Biochemist: What is the target?

Structural biologist: A DRBM domain-containing protein from Rhizoctonia solani, possibly just one domain of it. The site combines strand residues, helix residues and the chain's tail.

Biochemist: The target sequence is: MSRQPDPVMTLNNILQRQGRTNALLWKETSVGPAHDPTWTVTAFIDRVEYGYGTCPRKMDARQEAARKVIFLTWLFRL

The starting nanobody is: EVQLVESGGGLVQAGGSLRLSCVASGIISPADILAWYRQPPGNERDWVATIFHGRTKYADSVKGRFTVSRDNAKNTLYLQMNSLEPEDTATYYCWDENRKIWGQGTLVTVSS

Computed backbone of the complex, before any changes:
Amino acid sequence: MSRQPDPVMTLNNILQRQGRTNALLWKETSVGPAHDPTWTVTAFIDRVEYGYGTCPRKMDARQEAARKVIFLTWLFRL
Amino acid sequence: EVQLVESGGGLVQAGGSLRLSCVASGIISPADILAWYRQPPGNERDWVATIFHGRTKYADSVKGRFTVSRDNAKNTLYLQMNSLEPEDTATYYCWDENRKIWGQGTLVTVSS
């Protein structure tokens, strides 16, 4: 892992530099039994779905979603 | 298991057009990051185009000649290729960035 902060922090920093910190929203859903859930965390920018992650742990799913949003900001210069 | 299947490849003369299709066995949505890549004979796989919602991005070598689009009702990704050149000869693959899966590829041969 590089010396970068976690992906969620990196995404927040990107949006802060753009003056868009209020644009980011998260949606969290889970399926399966409470002792063995599967979490899906979805990131929205200005109400548009940008990425999601699916993991047994909610924070890991959020980090996966954040990585995909970062990739899109880089690819499309958003 | 979601699978991607490309079709529409073939032999075409330089200056011609061809439309590739990539059918997904599962439901795709506008939030899926879908792309086309190509692998020229004896070379590495090169990025061609990406689509995300209504946004598209193209490699410089294909801008203005190729158009990526999708039909979400048919779970299908398209690549319209116009003004084809011999340098476009390659196996074309579709890619789903969210699921990290490749299609099997479809061969496009552009003759001079």

Structural biologist: Numbering is sequential along each chain, not an antibody scheme. All structures and binding outcomes here are computed rather than measured. Each step is compared with the parent, the best design so far, initially this nanobody.

Biochemist: Does Ile33Gly, in the binder's CDR1, strengthen its hold on the target?

Structural biologist: No, predicted binding gets weaker. Glycine removes a hydrophobic side chain and frees the backbone, but neither design has a reliable pose, so contacts cannot explain the result.

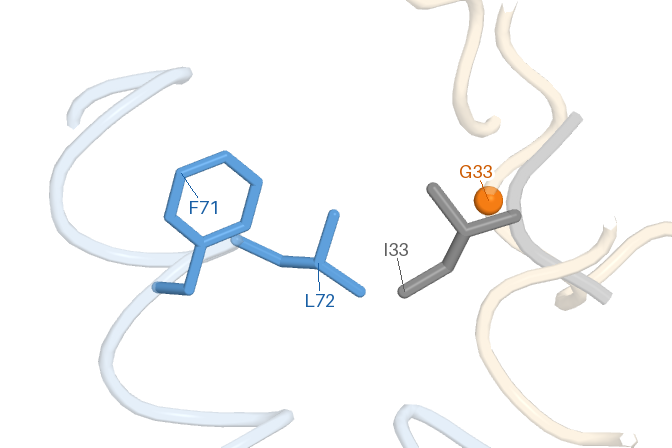
Ile33Gly near target Phe71 and Leu72, with the old side chain gray, the new orange and target residues blue. Here and below, any dashes link polar atoms that lie close in one sampled model; the description keeps to bonds found in a majority of the models.

Biochemist: Is Ile33Trp with Phe52Ile, in CDR2, likely to make the binder stickier?

Structural biologist: No, likely less sticky. One position gains an aromatic ring and the other loses one; without a dependable pose, neither can be blamed.

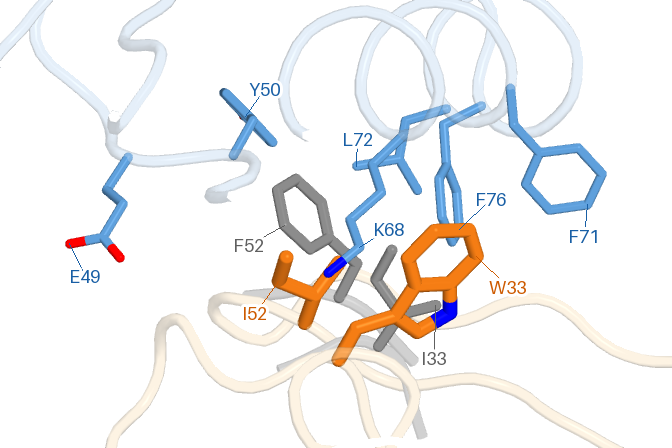
Ile33Trp and Phe52Ile near target Tyr50, Phe71, Leu72 and Phe76.

Biochemist: What does Arg55Tyr in CDR2, with Asn98Leu in CDR3, do to binding?

Structural biologist: It weakens predicted binding. Both replacements make the loops more hydrophobic, but the binder's placement remains uncertain, so the cause is unknown.

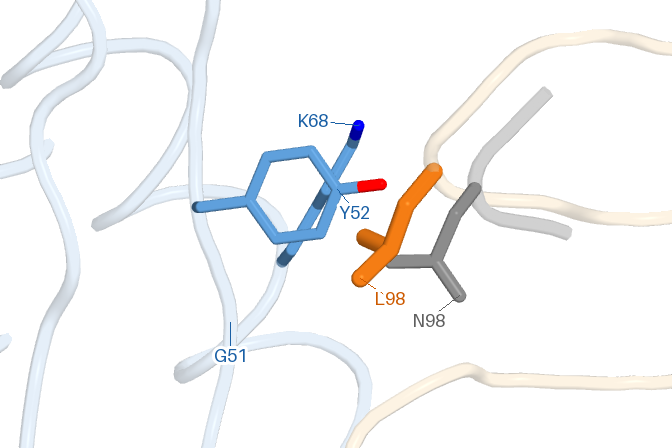
Asn98Leu near target Gly51, Tyr52 and Lys68.

Biochemist: Tell me plainly whether Phe52Tyr with Arg55Ser helps or harms.

Structural biologist: Harms, by prediction. The pair adds a ring hydroxyl and removes a positive charge, again with no trustworthy contacts to interpret.

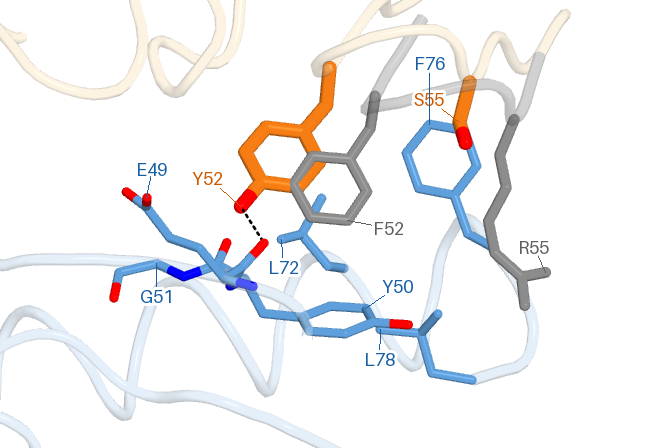
Phe52Tyr and Arg55Ser near target Tyr50, Leu72, Phe76 and Leu78.

Biochemist: Does Asn98Trp bring about stronger binding than the parent's?

Structural biologist: No, predicted binding about matches it. The large ring yields no settled pose, and the starting nanobody remains the parent.

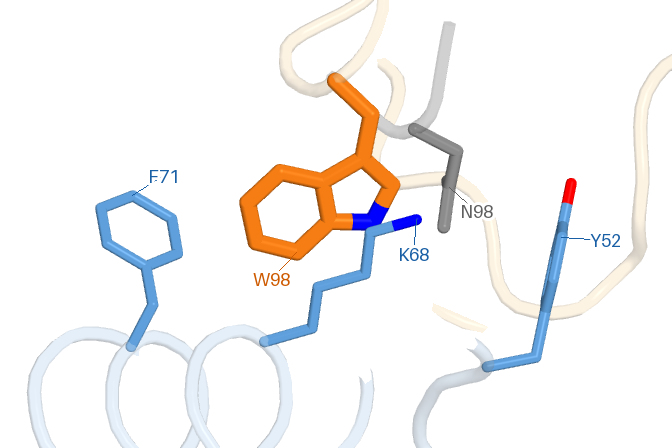
Asn98Trp near target Tyr52, Lys68 and Phe71.

Biochemist: Does His53Arg in CDR2, with Arg99Gln in CDR3, strengthen the hold?

Structural biologist: Yes, it strengthens predicted binding, and a credible pose appears. Binder Arg53 lies against target Val48 and hydrogen-bonds to the backbone of target Glu49, while binder Gln99 grazes target Tyr52. Arginine's long stem and polar tip may suit that strand, though the replacements cannot be credited separately. This becomes the parent.

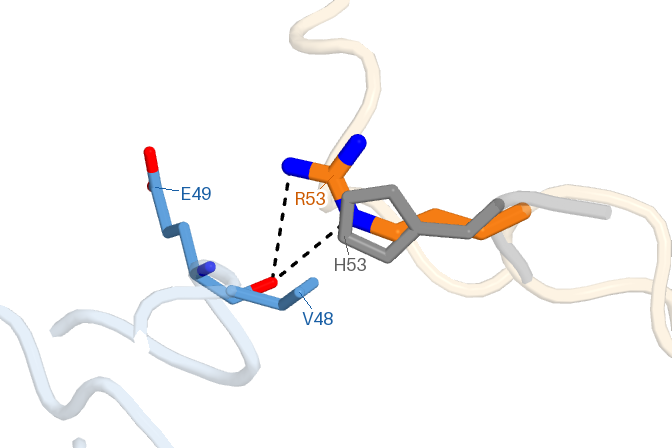
His53Arg near target Val48 and Glu49.

Biochemist: Is Asp32Asn in CDR1, with Phe52Trp, likely to make it stickier?

Structural biologist: No, likely unchanged. Binder Trp52 keeps phenylalanine's contacts with target Tyr50, Leu72 and Phe76, and adds Leu78. Binder Asn32, however, only brushes target Tyr52, to which aspartate makes a hydrogen bond. Gain and loss may cancel, and the parent stays.

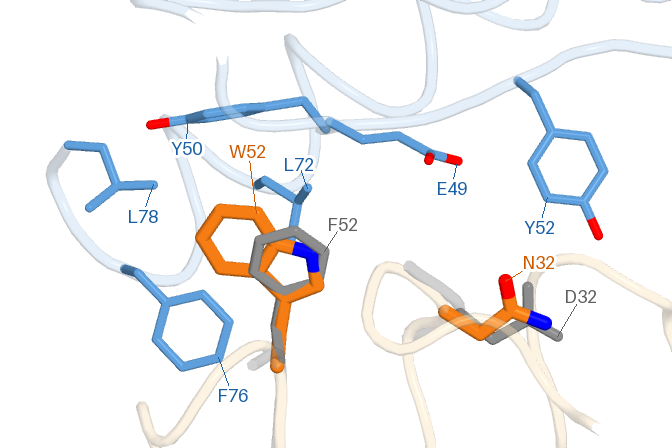
Asp32Asn and Phe52Trp near target Tyr50, Tyr52, Leu72, Phe76 and Leu78.

Biochemist: What does Phe52Tyr with Lys57Arg, both in CDR2, do?

Structural biologist: It weakens predicted binding greatly, and the pose becomes unreliable. In the parent, binder Phe52 sits in that hydrophobic patch, and binder Lys57 rests on target Leu75 and Phe76. Burying a hydroxyl or fitting arginine's broader tip could be costly; either might be responsible.

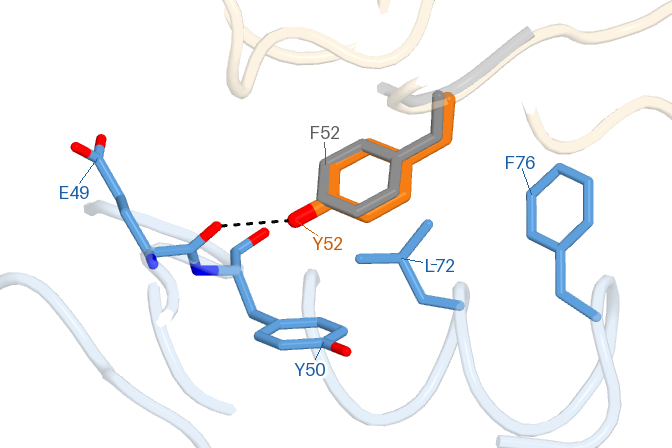
Phe52Tyr near target Glu49, Tyr50, Leu72 and Phe76.

Biochemist: Does Ala31Ser in CDR1, with Phe52Trp, help or harm?

Structural biologist: Helps, in the predictions. Binder Ser31 keeps alanine's contact with target Glu49 and adds a hydrogen bond to it, as a small hydroxyl readily can. Binder Trp52 again extends to target Leu78. Both plausibly contribute, and both carry forward.

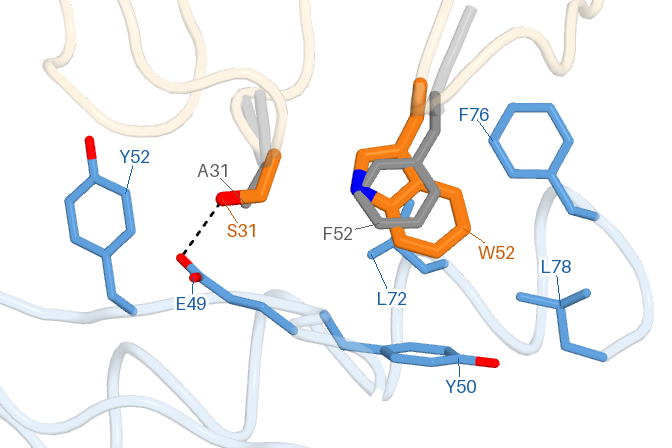
Ala31Ser and Phe52Trp near target Glu49, Tyr50, Leu72, Phe76 and Leu78.

Biochemist: Does Ser31Asn with Asp32Asn give stronger binding than this parent's?

Structural biologist: No, modelled binding weakens. Binder Asn31 still touches and hydrogen-bonds to target Glu49, but Asn32 gives up aspartate's hydrogen bond and close fit with target Tyr52. Binder Arg53 also loses its backbone bond, and binder Glu97 leaves target Lys68. These losses may outweigh a new contact between binder Trp47 and target Leu75.

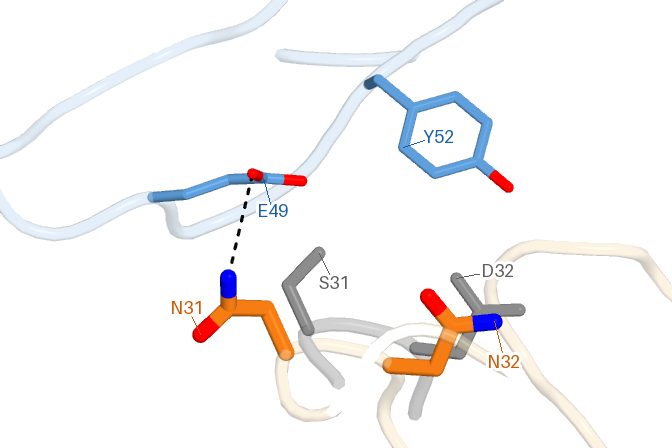
Ser31Asn and Asp32Asn near target Glu49 and Tyr52.

Biochemist: Does Lys100Leu, in CDR3, strengthen the hold?

Structural biologist: No, predicted binding stays roughly where it was. Binder Lys100 sits near the similarly charged target Lys68, whereas leucine makes no lasting contact. Removing that possible repulsion is apparently not enough, so the parent stays.

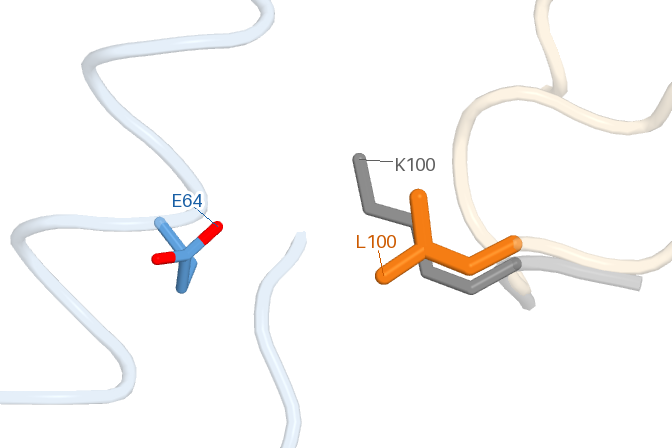
Lys100Leu near target Glu64.

Biochemist: Is Ile28Thr in CDR1, together with Lys100Leu, likely to make it stickier?

Structural biologist: Yes, likely stickier. Binder position 28 has no stable target contact either way, and Leu100 only skims target Arg67. Elsewhere, binder Trp52 hydrogen-bonds to target Tyr50's backbone, binder Glu97 trades its Lys68 contact for a salt bridge with Arg67, and framework Trp47 meets target Leu75. Binder Asp32 loses its bond to target Tyr52, and Ile33 its contact with target Phe71. Since Lys100Leu alone changes little, Thr28 seems to matter indirectly, perhaps in concert with it. Both are kept.

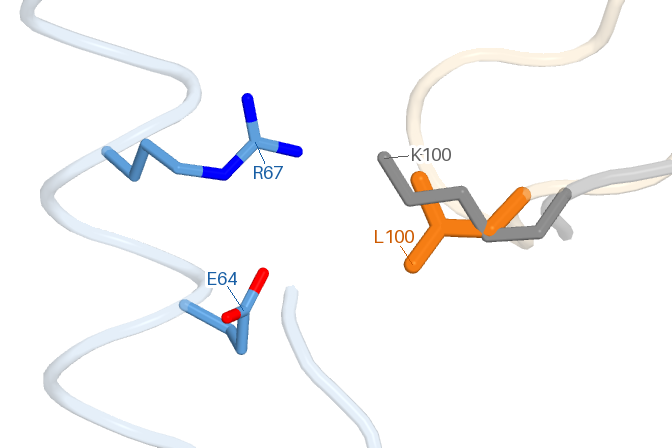
Lys100Leu near target Glu64 and Arg67.

Biochemist: What does Pro30Ile, in CDR1, do?

Structural biologist: It strengthens predicted binding, giving a new parent. Neither residue touches the target consistently, but removing proline's backbone constraint may let the loop resettle. Binder Ser31 shifts from target Glu49 onto Tyr52, and binder Asp32 now lies near the likewise negative Glu49. The salt bridge disappears, as does a hydrogen bond from binder Gln99 to target Tyr52, so contacts do not readily explain the gain.

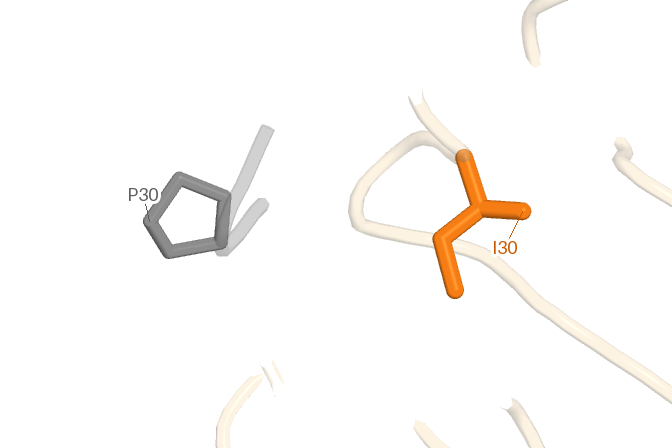
Pro30Ile, with the old binder laid onto the new pose and no target residue close enough to draw.

Biochemist: Plainly, does Ile33Trp with Thr50Leu, in CDR2, help or harm?

Structural biologist: Harms, as modelled. Binder Trp33 adds target Phe71 to isoleucine's contacts with Lys68 and Leu72, and binder Leu50 touches target Leu75 and Phe76 just as threonine does. But binder Ser31, Trp47 and Glu97 lose their packing on target Tyr52, Leu75 and Phe71, respectively. The added bulk may push neighbouring residues away.

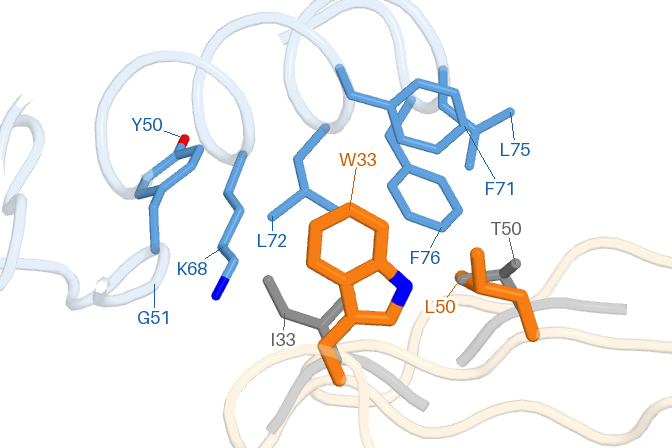
Ile33Trp and Thr50Leu near target Lys68, Phe71, Leu72, Leu75 and Phe76.

Biochemist: Does Asp32Asn alone bring about stronger binding than the parent's?

Structural biologist: Yes, stronger binding is predicted, and it carries forward. The neutral amide removes the like charge beside target Glu49 and hydrogen-bonds to target Tyr50's backbone, although binder Ile33 loses touch with target Lys68. In the earlier pairs, this replacement costs a hydrogen bond to target Tyr52. This parent already lacks that bond, which may explain the difference.

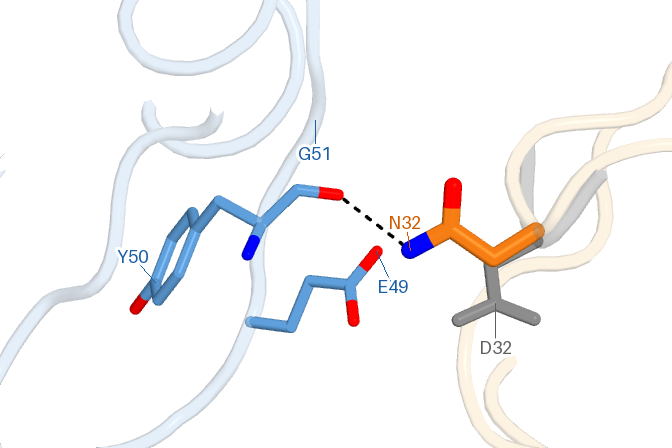
Asp32Asn near target Glu49, Tyr50 and Gly51.

Biochemist: Does reverting with Trp52Phe strengthen the hold?

Structural biologist: No, predicted binding gets weaker. Phenylalanine keeps target Tyr50, Leu72 and Phe76, but loses Val48, Leu78 and the bond to Tyr50's backbone. Binder Asn32 gains a bond to target Glu49's backbone and binder Arg55 reaches Leu78, without making up the loss. Tryptophan's larger ring and its NH donor seem to suit this patch better.

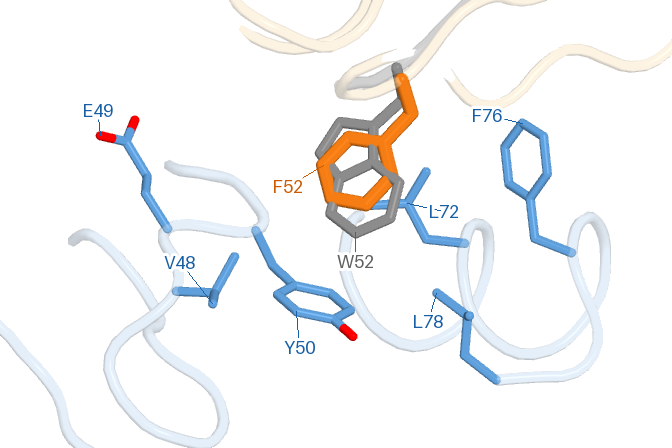
Trp52Phe near target Val48, Tyr50, Leu72, Phe76 and Leu78.

Biochemist: Which design is best overall?

Structural biologist: The parent from the Asp32Asn step, with a confident modelled interface and far better predicted binding than the start. It carries Ile28Thr, Pro30Ile, Ala31Ser, Asp32Asn, Phe52Trp, His53Arg, Arg99Gln and Lys100Leu.

Its sequence is: EVQLVESGGGLVQAGGSLRLSCVASGITSISNILAWYRQPPGNERDWVATIWRGRTKYADSVKGRFTVSRDNAKNTLYLQMNSLEPEDTATYYCWDENQLIWGQGTLVTVSS

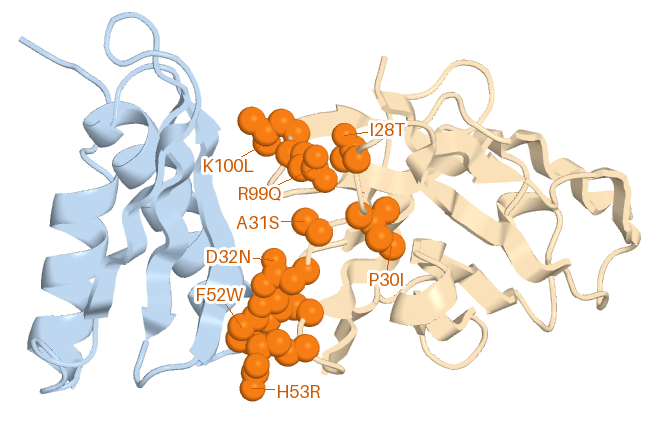
The whole final complex, with the target pale blue, the binder pale orange and side chains differing from the start as orange spheres.

Biochemist: So what does this target want from a binder?

Structural biologist: The predictions favor covering its hydrophobic patch while hydrogen-bonding to the neighbouring strand. Binder position 52 is best served by tryptophan, spanning target Val48, Tyr50, Leu72, Phe76 and Leu78. Around it, binder Ile33, Trp47, Thr50, Arg53, Arg55 and Lys57 supply further packing.

Along the strand, they favor compact, neutral polar residues: binder Ser31 against target Tyr52, and Asn32 bonding to the backbone once the loop places it near Glu49. In CDR3, the retained Asn98 bonds to target Tyr52's backbone, Glu97 lies on target Phe71, and both use their own backbones to bond to target Lys68. Binder Thr28 and Ile30 appear to help indirectly.

The predictions argue against a negative charge beside target Glu49, glycine at binder position 33 and phenylalanine in place of Trp52. More tentatively, since these come only in pairs, they disfavor extra bulk at binder positions 33 and 50, and tyrosine or isoleucine at 52.